The starting design is a helical minibinder of 79 residues, set against an archaeal riboflavin synthase.

Target sequence: MKINIGIADTTFSRVDMGKMAINEIENTTTKVSIIRYTVPGMKDLPVACKILFEKYNCEICIALGMPGPEEKDKICAHEASQGIIMCQLMIEKHIIECFVHEDEGNTPKELITICENRARKHAQNVLKILFEKDWLIKNAGMGLRQGHPDAGPIRK

Starting binder sequence: QSLFEFIVMDGGSEEEAKAFVREYLAQPGISAEQRAAAEEGLAAVEAYFANKDSKDEDARRKAFRRLSVVSDKLDELFQ

Here is the predicted structure of the unmutated complex.
């Protein structure tokens, strides 16, 4: 039987990162089903994930969003992140948080590229948590990043 | 139990997974299509284990998908 992956994303985002994540997952395996739940804003993401876990029997979720560039948007993103953490603890299942702030790119083309890389890498981590726990163990301490250059391990 | 579940969920070794696939080949009266799927199964198992620790993420994803696909085909053909 297929495992359900929940995709929680927003209409507030200016890039369709949900589609990017879905494409990566479907290009990697046939063994999962995608359930998508789109909400208006960042602070709706925690309840969207809770619904995906409880109503749609998802085993893991990815929560994707693009906070605006202002300080109030960064505070809003922080509040959403806290809600996502609480949801994970209540359910005892992972939510992979994939946020790209609107001011991370200097041009629309750059921002789209950042979004693609981040969504793809976070989607890969969803599959690693589901199917490749030994890979995660083997790579502990390696400074791996998702959509950024790897930092590498710290030596001596 | 599928080939994918045996390897990915239950932690079967490469040699155990090959033995799993060879049991399909040992069945009497298998069709050419069944034989081809089992032979692809052996190759997919080898590719999966050869790539699981690779730094080449594209190679890892391709081998993972190949295993997923052949596992589905074996389940279909050998019910």

All structures and effects on binding described here are computed, not measured.

The binder's fourth helix supplies most of the interface. Its F64 lies against target T28, T29, F131 and E132, while R61, R65, S68 and D72 make polar contacts along the target stretch from E24 to K31. From the binder's first helix, F4, V8 and M9 gather around target F131. Binder D53, E57 and R60 form salt bridges with target K138, K128 and E132, respectively.

Each mutant is made from, and compared with, the baseline, which is the best design up to that point.

## Mutant 1: positions 4 and 53

Two changes are made to the binder: F to I at position 4 and D to Y at position 53. The predicted outcome for binding is a steep decline. In the baseline, F4 rests on target K31 and F131, and D53 pairs with target K138. The mutant cannot be placed reliably, perhaps because it lacks the ring at position 4, the charge at 53, or both.

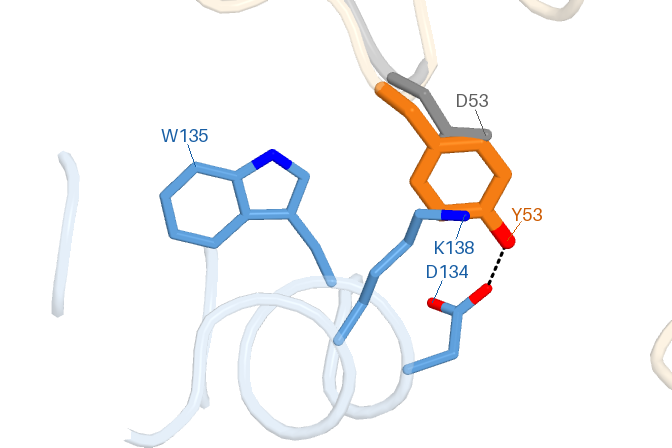
D to Y at position 53 near target W135 and K138, with the old side chain gray, the new one orange and target residues blue. Dashes in these pictures mark polar contacts in a single prediction; only those that persist from model to model count as bonds in the text.

## Mutant 2: positions 64 and 68

If F to R at position 64 and S to Q at position 68 are introduced, the computed verdict is severe impairment. No dependable complex emerges. Arginine brings charge to where a ring met target F131, and glutamine may be too long to reproduce the serine's hydrogen bond to target T29.

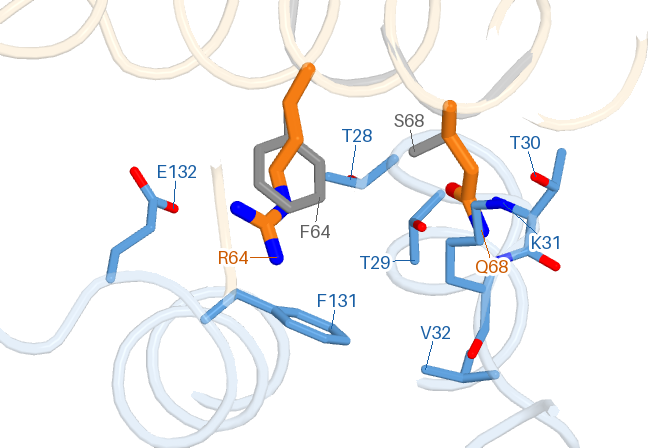
F to R at position 64 and S to Q at position 68, overlaid on the baseline pose near target T29 and F131.

## Mutant 3: positions 53, 64, 65 and 71

When D to E at position 53, F to Y at 64, R to Y at 65 and S to W at 71 are introduced, the modelled complex is much weaker. Its geometry is uncertain. Binder F64 and R65 both lay against target T28, and S71 only grazed target K31, so the new aromatic side chains may crowd this face.

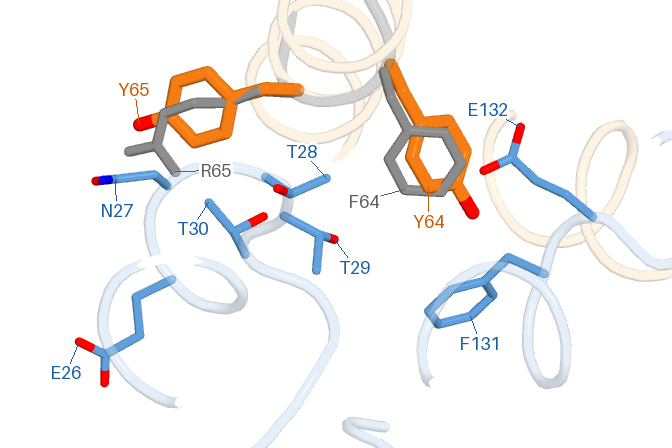
F to Y at position 64 and R to Y at position 65, overlaid on the baseline pose near target E26, T28 and F131.

## Mutant 4: positions 4 and 71

In the prediction, F to S at position 4 with S to E at position 71 appears to compromise binding badly. Glutamate could in principle pair with target K31, but no trustworthy arrangement shows this. Serine is probably too small and polar to replace the ring covering target F131.

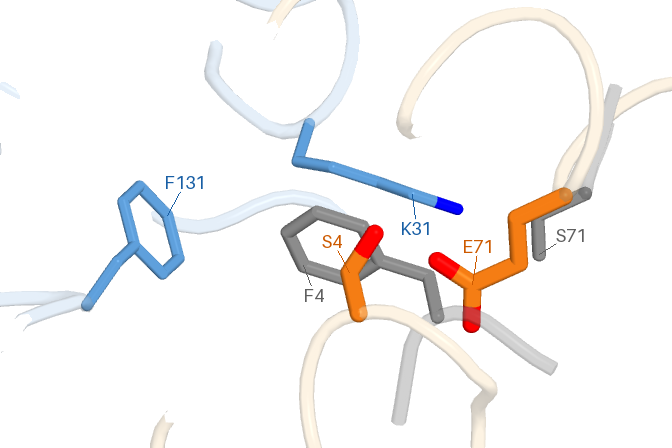
F to S at position 4 and S to E at position 71, with target K31 and F131.

## Mutant 5: positions 64 and 72

The binder receives F to K at position 64 and D to N at position 72. The outcome is a sharp fall in predicted binding, with no settled placement. Lysine removes the central aromatic surface, and neutral asparagine cannot keep the salt bridge to target K31. Either loss could be responsible.

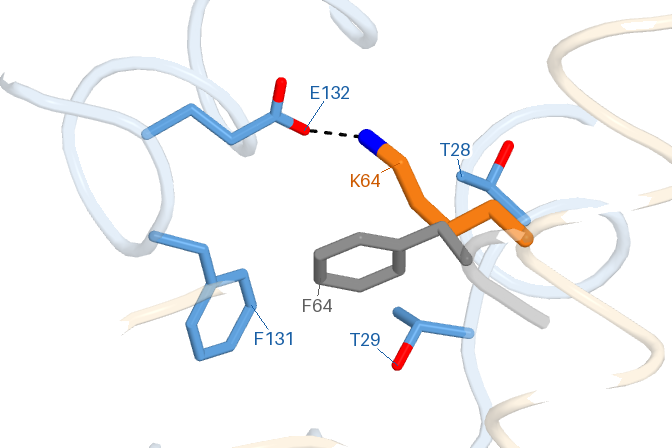
F to K at position 64, with target T28, T29, F131 and E132.

## Mutant 6: positions 4 and 57

If F to A at position 4 and E to D at position 57 are introduced, binding is expected to suffer greatly. The new contacts cannot be assigned, but both side chains are shorter. Alanine may fall short of target F131, and aspartate of target K128.

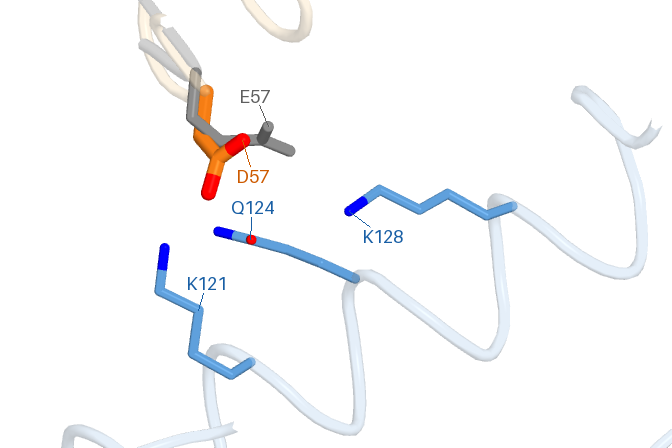
E to D at position 57, overlaid on the baseline pose near target K121, Q124 and K128.

## Mutant 7: positions 57 and 60

With E to S at position 57 and R to I at position 60, the predicted complex is far weaker. It has no well-defined orientation. The charges that paired with target K128 and E132 are both gone, which may outweigh any relief of repulsion between binder R60 and target K128.

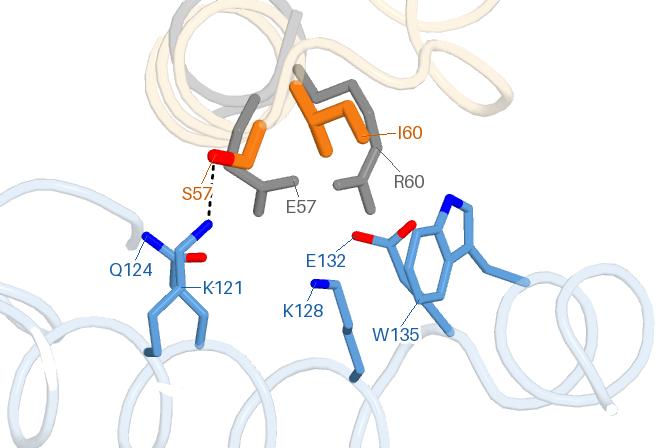
E to S at position 57 and R to I at position 60, with target K128, E132 and W135.

## Mutant 8: positions 1 and 4

As modelled, Q to S at position 1 with F to M at position 4 appears to harm binding severely. The binder's placement is unresolved. Since Q1 had no lasting target contact, suspicion falls on position 4, where flexible methionine may cover target K31 and F131 less well than a flat ring.

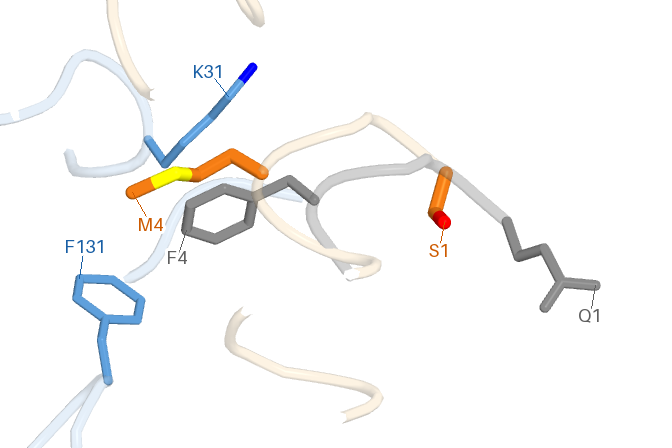
Q to S at position 1 and F to M at position 4, with target K31 and F131.

## Mutant 9: positions 8 and 9

The changes are V to F at position 8 and M to F at position 9. The predicted outcome is a large improvement, and this mutant becomes the baseline. Both rings keep their predecessors' contact with target F131, and F8 also reaches target E132. A fuller aromatic enclosure of F131 plausibly buries more nonpolar surface, although the two mutations cannot be credited separately.

The polar contacts also shift. Binder Y48 gains a hydrogen bond to target E132 as binder R60 loses its salt bridge there, and binder E57 trades target K128 for R120 and K121.

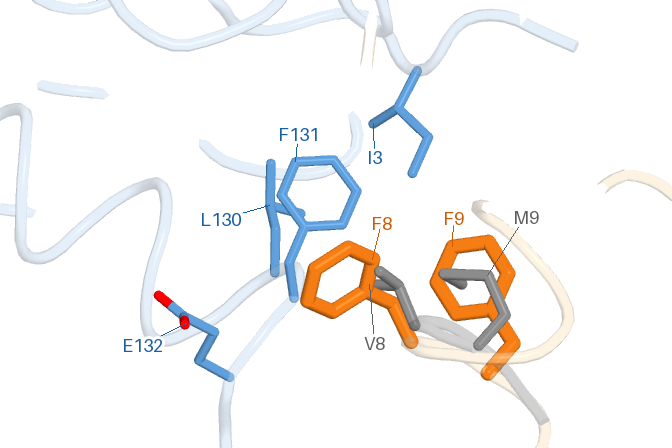
V to F at position 8 and M to F at position 9, with target I3, L130, F131 and E132.

## Mutant 10: positions 48 and 69

If Y to K at position 48 and V to F at position 69 are introduced, the predicted verdict is heavy impairment. No reliable structure results. Lysine may fail to replace the tyrosine's hydrogen bond to target E132, despite its complementary charge, and phenylalanine adds bulk where valine merely brushed target T30.

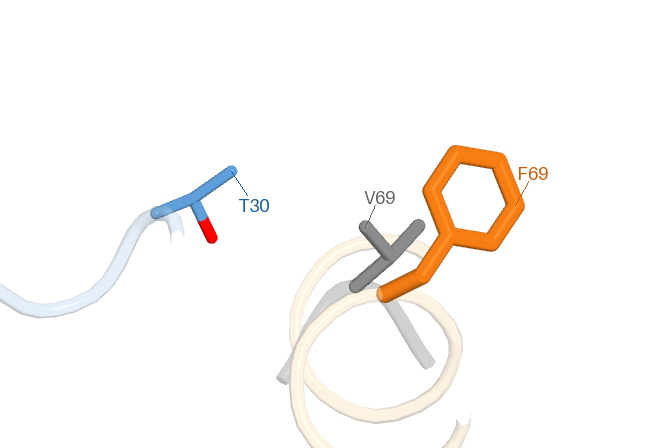
V to F at position 69, with target T30.

## Mutant 11: positions 5, 48, 60 and 64

When E to D at position 5, Y to F at 48, R to P at 60 and F to S at 64 are combined, the computed complex is much weaker. Binder D5, F48 and P60 make no stable target contact, and the hydrogen bond from position 48 to target E132 disappears. S64 bonds to the backbone of target T28 but gives up the ring's broad packing. Proline may also destabilize the fourth helix.

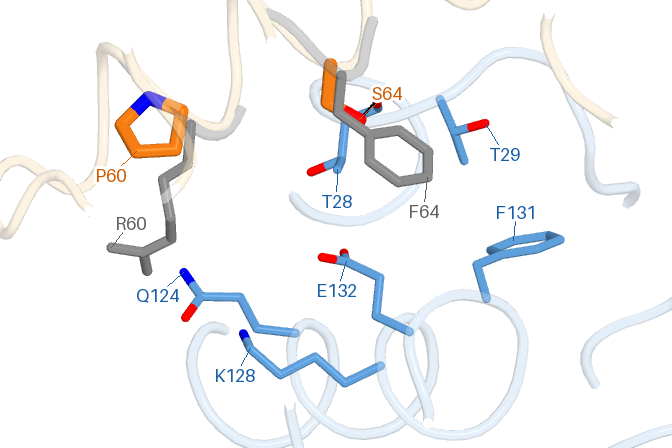
F to S at position 64 and R to P at position 60, with target T28, K128 and F131.

## Mutant 12: positions 4 and 57

By prediction, F to Y at position 4 with E to D at position 57 appears to undermine binding greatly. The bound geometry is unclear. Tyrosine keeps the ring, but its hydroxyl may be poorly accommodated, while aspartate may not span the distance to target R120 and K121.

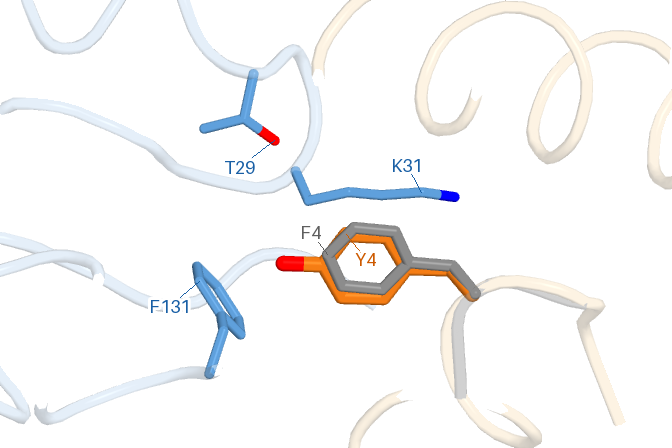
F to Y at position 4, overlaid on the baseline pose near target T29, K31 and F131.

## Mutant 13: positions 68 and 69

The binder takes S to E at position 68 and V to S at position 69. The outcome is a decline in predicted binding. E68 keeps the hydrogen bond to target T29 and adds others to T30 and K31, whereas S69 has no steady partner. Binder F64 loses touch with target E132, and binder R65 and D72 lose hydrogen bonds to target T28 and T30, respectively. The local gains seem to come at the expense of the helix's overall fit.

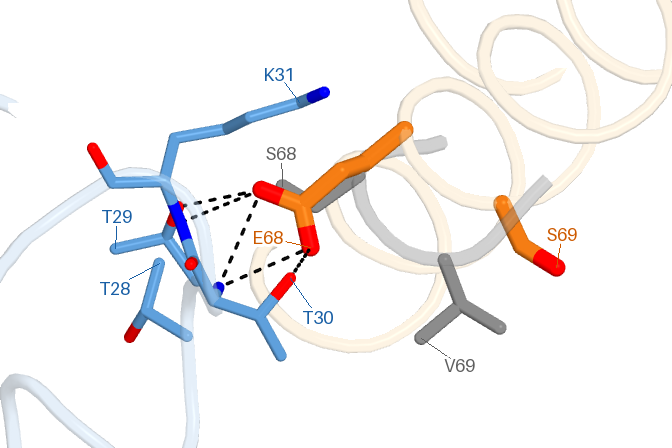
S to E at position 68 and V to S at position 69, with target T28 through K31.

## Mutant 14: positions 52 and 60

If K to R at position 52 and R to E at position 60 are introduced, the expected verdict is severe impairment. Binder K52 sat near target K138 and binder R60 near target K128, so reversing the charge at 60 might have eased repulsion. Yet no credible complex forms, and the earlier contacts do not explain why.

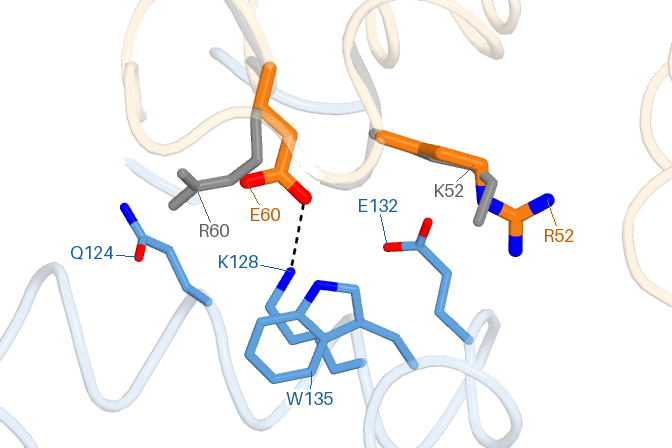
K to R at position 52 and R to E at position 60, with target K128, E132 and W135.

## Mutant 15: positions 9 and 61

When F to Y at position 9 and R to M at position 61 are introduced, the modelled complex is far weaker. Its arrangement is undetermined. Methionine cannot retain the salt bridge to target E24, and tyrosine may bring an unsatisfied hydroxyl into the packing around target F131.

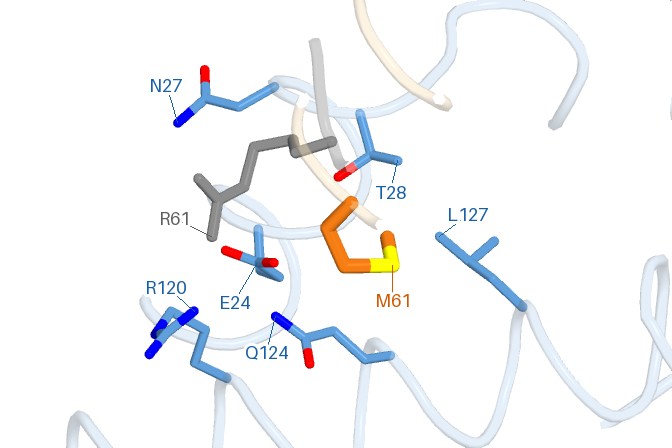
R to M at position 61, with target E24, N27, T28 and R120.

## Mutant 16: positions 4, 32, 41 and 43

As computed, F to W at position 4, A to E at 32, G to A at 41 and A to E at 43 together appear to boost binding. All four pass into the baseline. W4 keeps the contacts with target K31 and F131 and offers a broader ring system. Binder S68 moves its hydrogen bonding from target T29 to T30 and now touches K31.

The other mutations lie in the third helix without steady target contacts. Tryptophan is thus a likely contributor, but replacing glycine with alanine could also help by stabilizing that helix.

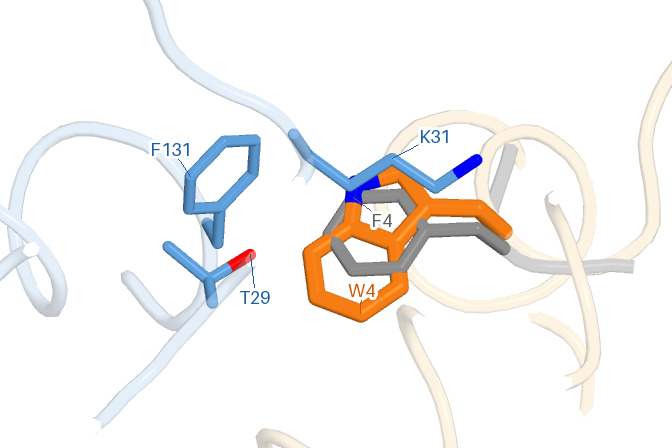
F to W at position 4, with target T29, K31 and F131.

## Mutant 17: positions 4, 9, 10 and 64

Four changes are made: W to F at position 4, F to M at 9, D to E at 10 and F to M at 64. The predicted outcome is a large decline. Binder F4 and M9 keep the same partners with smaller side chains, and E10 stays out of contact. M64 retains target T28 and F131 but loses T29 and E132. Binder E57 loses its salt bridge to target R120, while binder D75 gains one to target K31. Thinner packing around target F131 is a plausible cause.

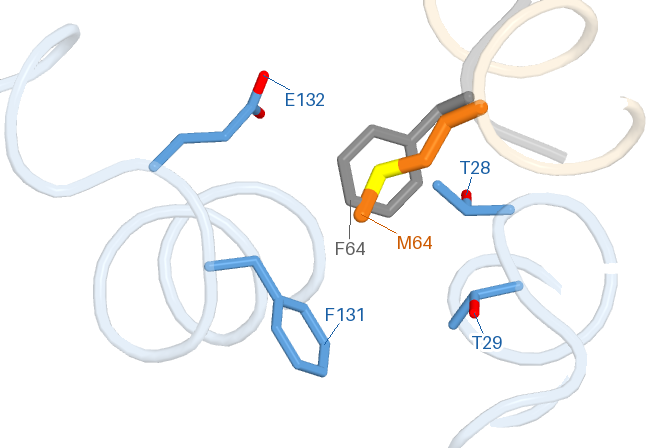
F to M at position 64, with target T28, T29, F131 and E132.

## Mutant 18: positions 9 and 72

If F to M at position 9 and D to N at position 72 are introduced, the computed verdict is strong impairment. M9 still meets target F131, and N72 hydrogen-bonds to target T30 and K31, but the salt bridge is gone and binder S68 no longer lies against K31. Keeping the same partners seems insufficient when a ring and a charge are both removed.

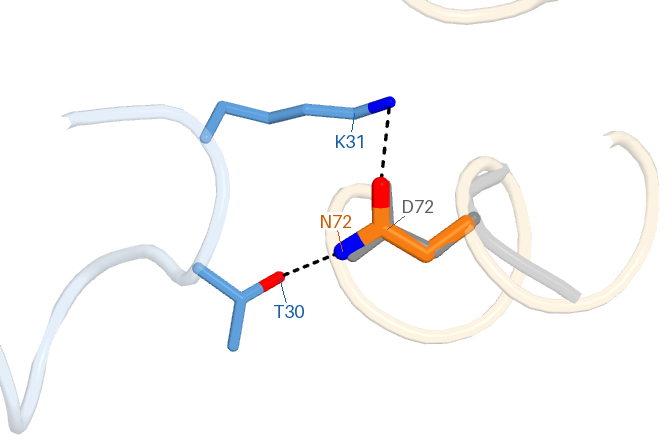
D to N at position 72, with target T30 and K31.

## The final design and the target's preferences

The best design overall is mutant 16, predicted to bind far better than the start and with a confidently modelled interface. It carries F8 and F9 from mutant 9, together with W4, E32, A41 and E43.

Final binder sequence: QSLWEFIFFDGGSEEEAKAFVREYLAQPGISEEQRAAAEEALEAVEAYFANKDSKDEDARRKAFRRLSVVSDKLDELFQ

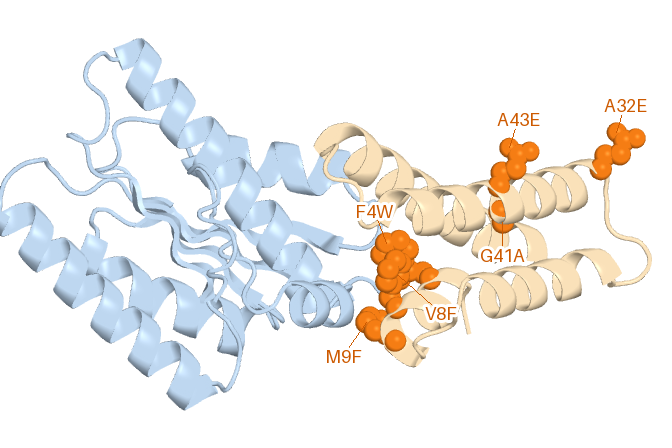
The final complex, with the target pale blue, the binder pale orange and side chains that differ from the start as orange spheres.

The predictions favor large, mostly nonpolar aromatic side chains around target F131: tryptophan at binder position 4 and phenylalanine at 8, 9 and 64. Beside this cluster they favor a small hydrogen-bonding residue at 68, a tyrosine at 48 to reach target E132, and R65 along the target backbone at E26 and T28. The favored design also matches charges, with binder D53 facing target K138, E57 facing R120 and K121, R61 facing E24, and D72 facing K31.

The same predictions argue against shrinking the aromatic residues, giving them hydroxyls or charges, shortening or neutralizing the salt-bridging side chains, or putting proline in the fourth helix. Extra hydrogen bonds or the removal of an apparent repulsion do not guarantee a gain. Because every mutant combines several mutations, these preferences are better supported as a pattern than for any single position.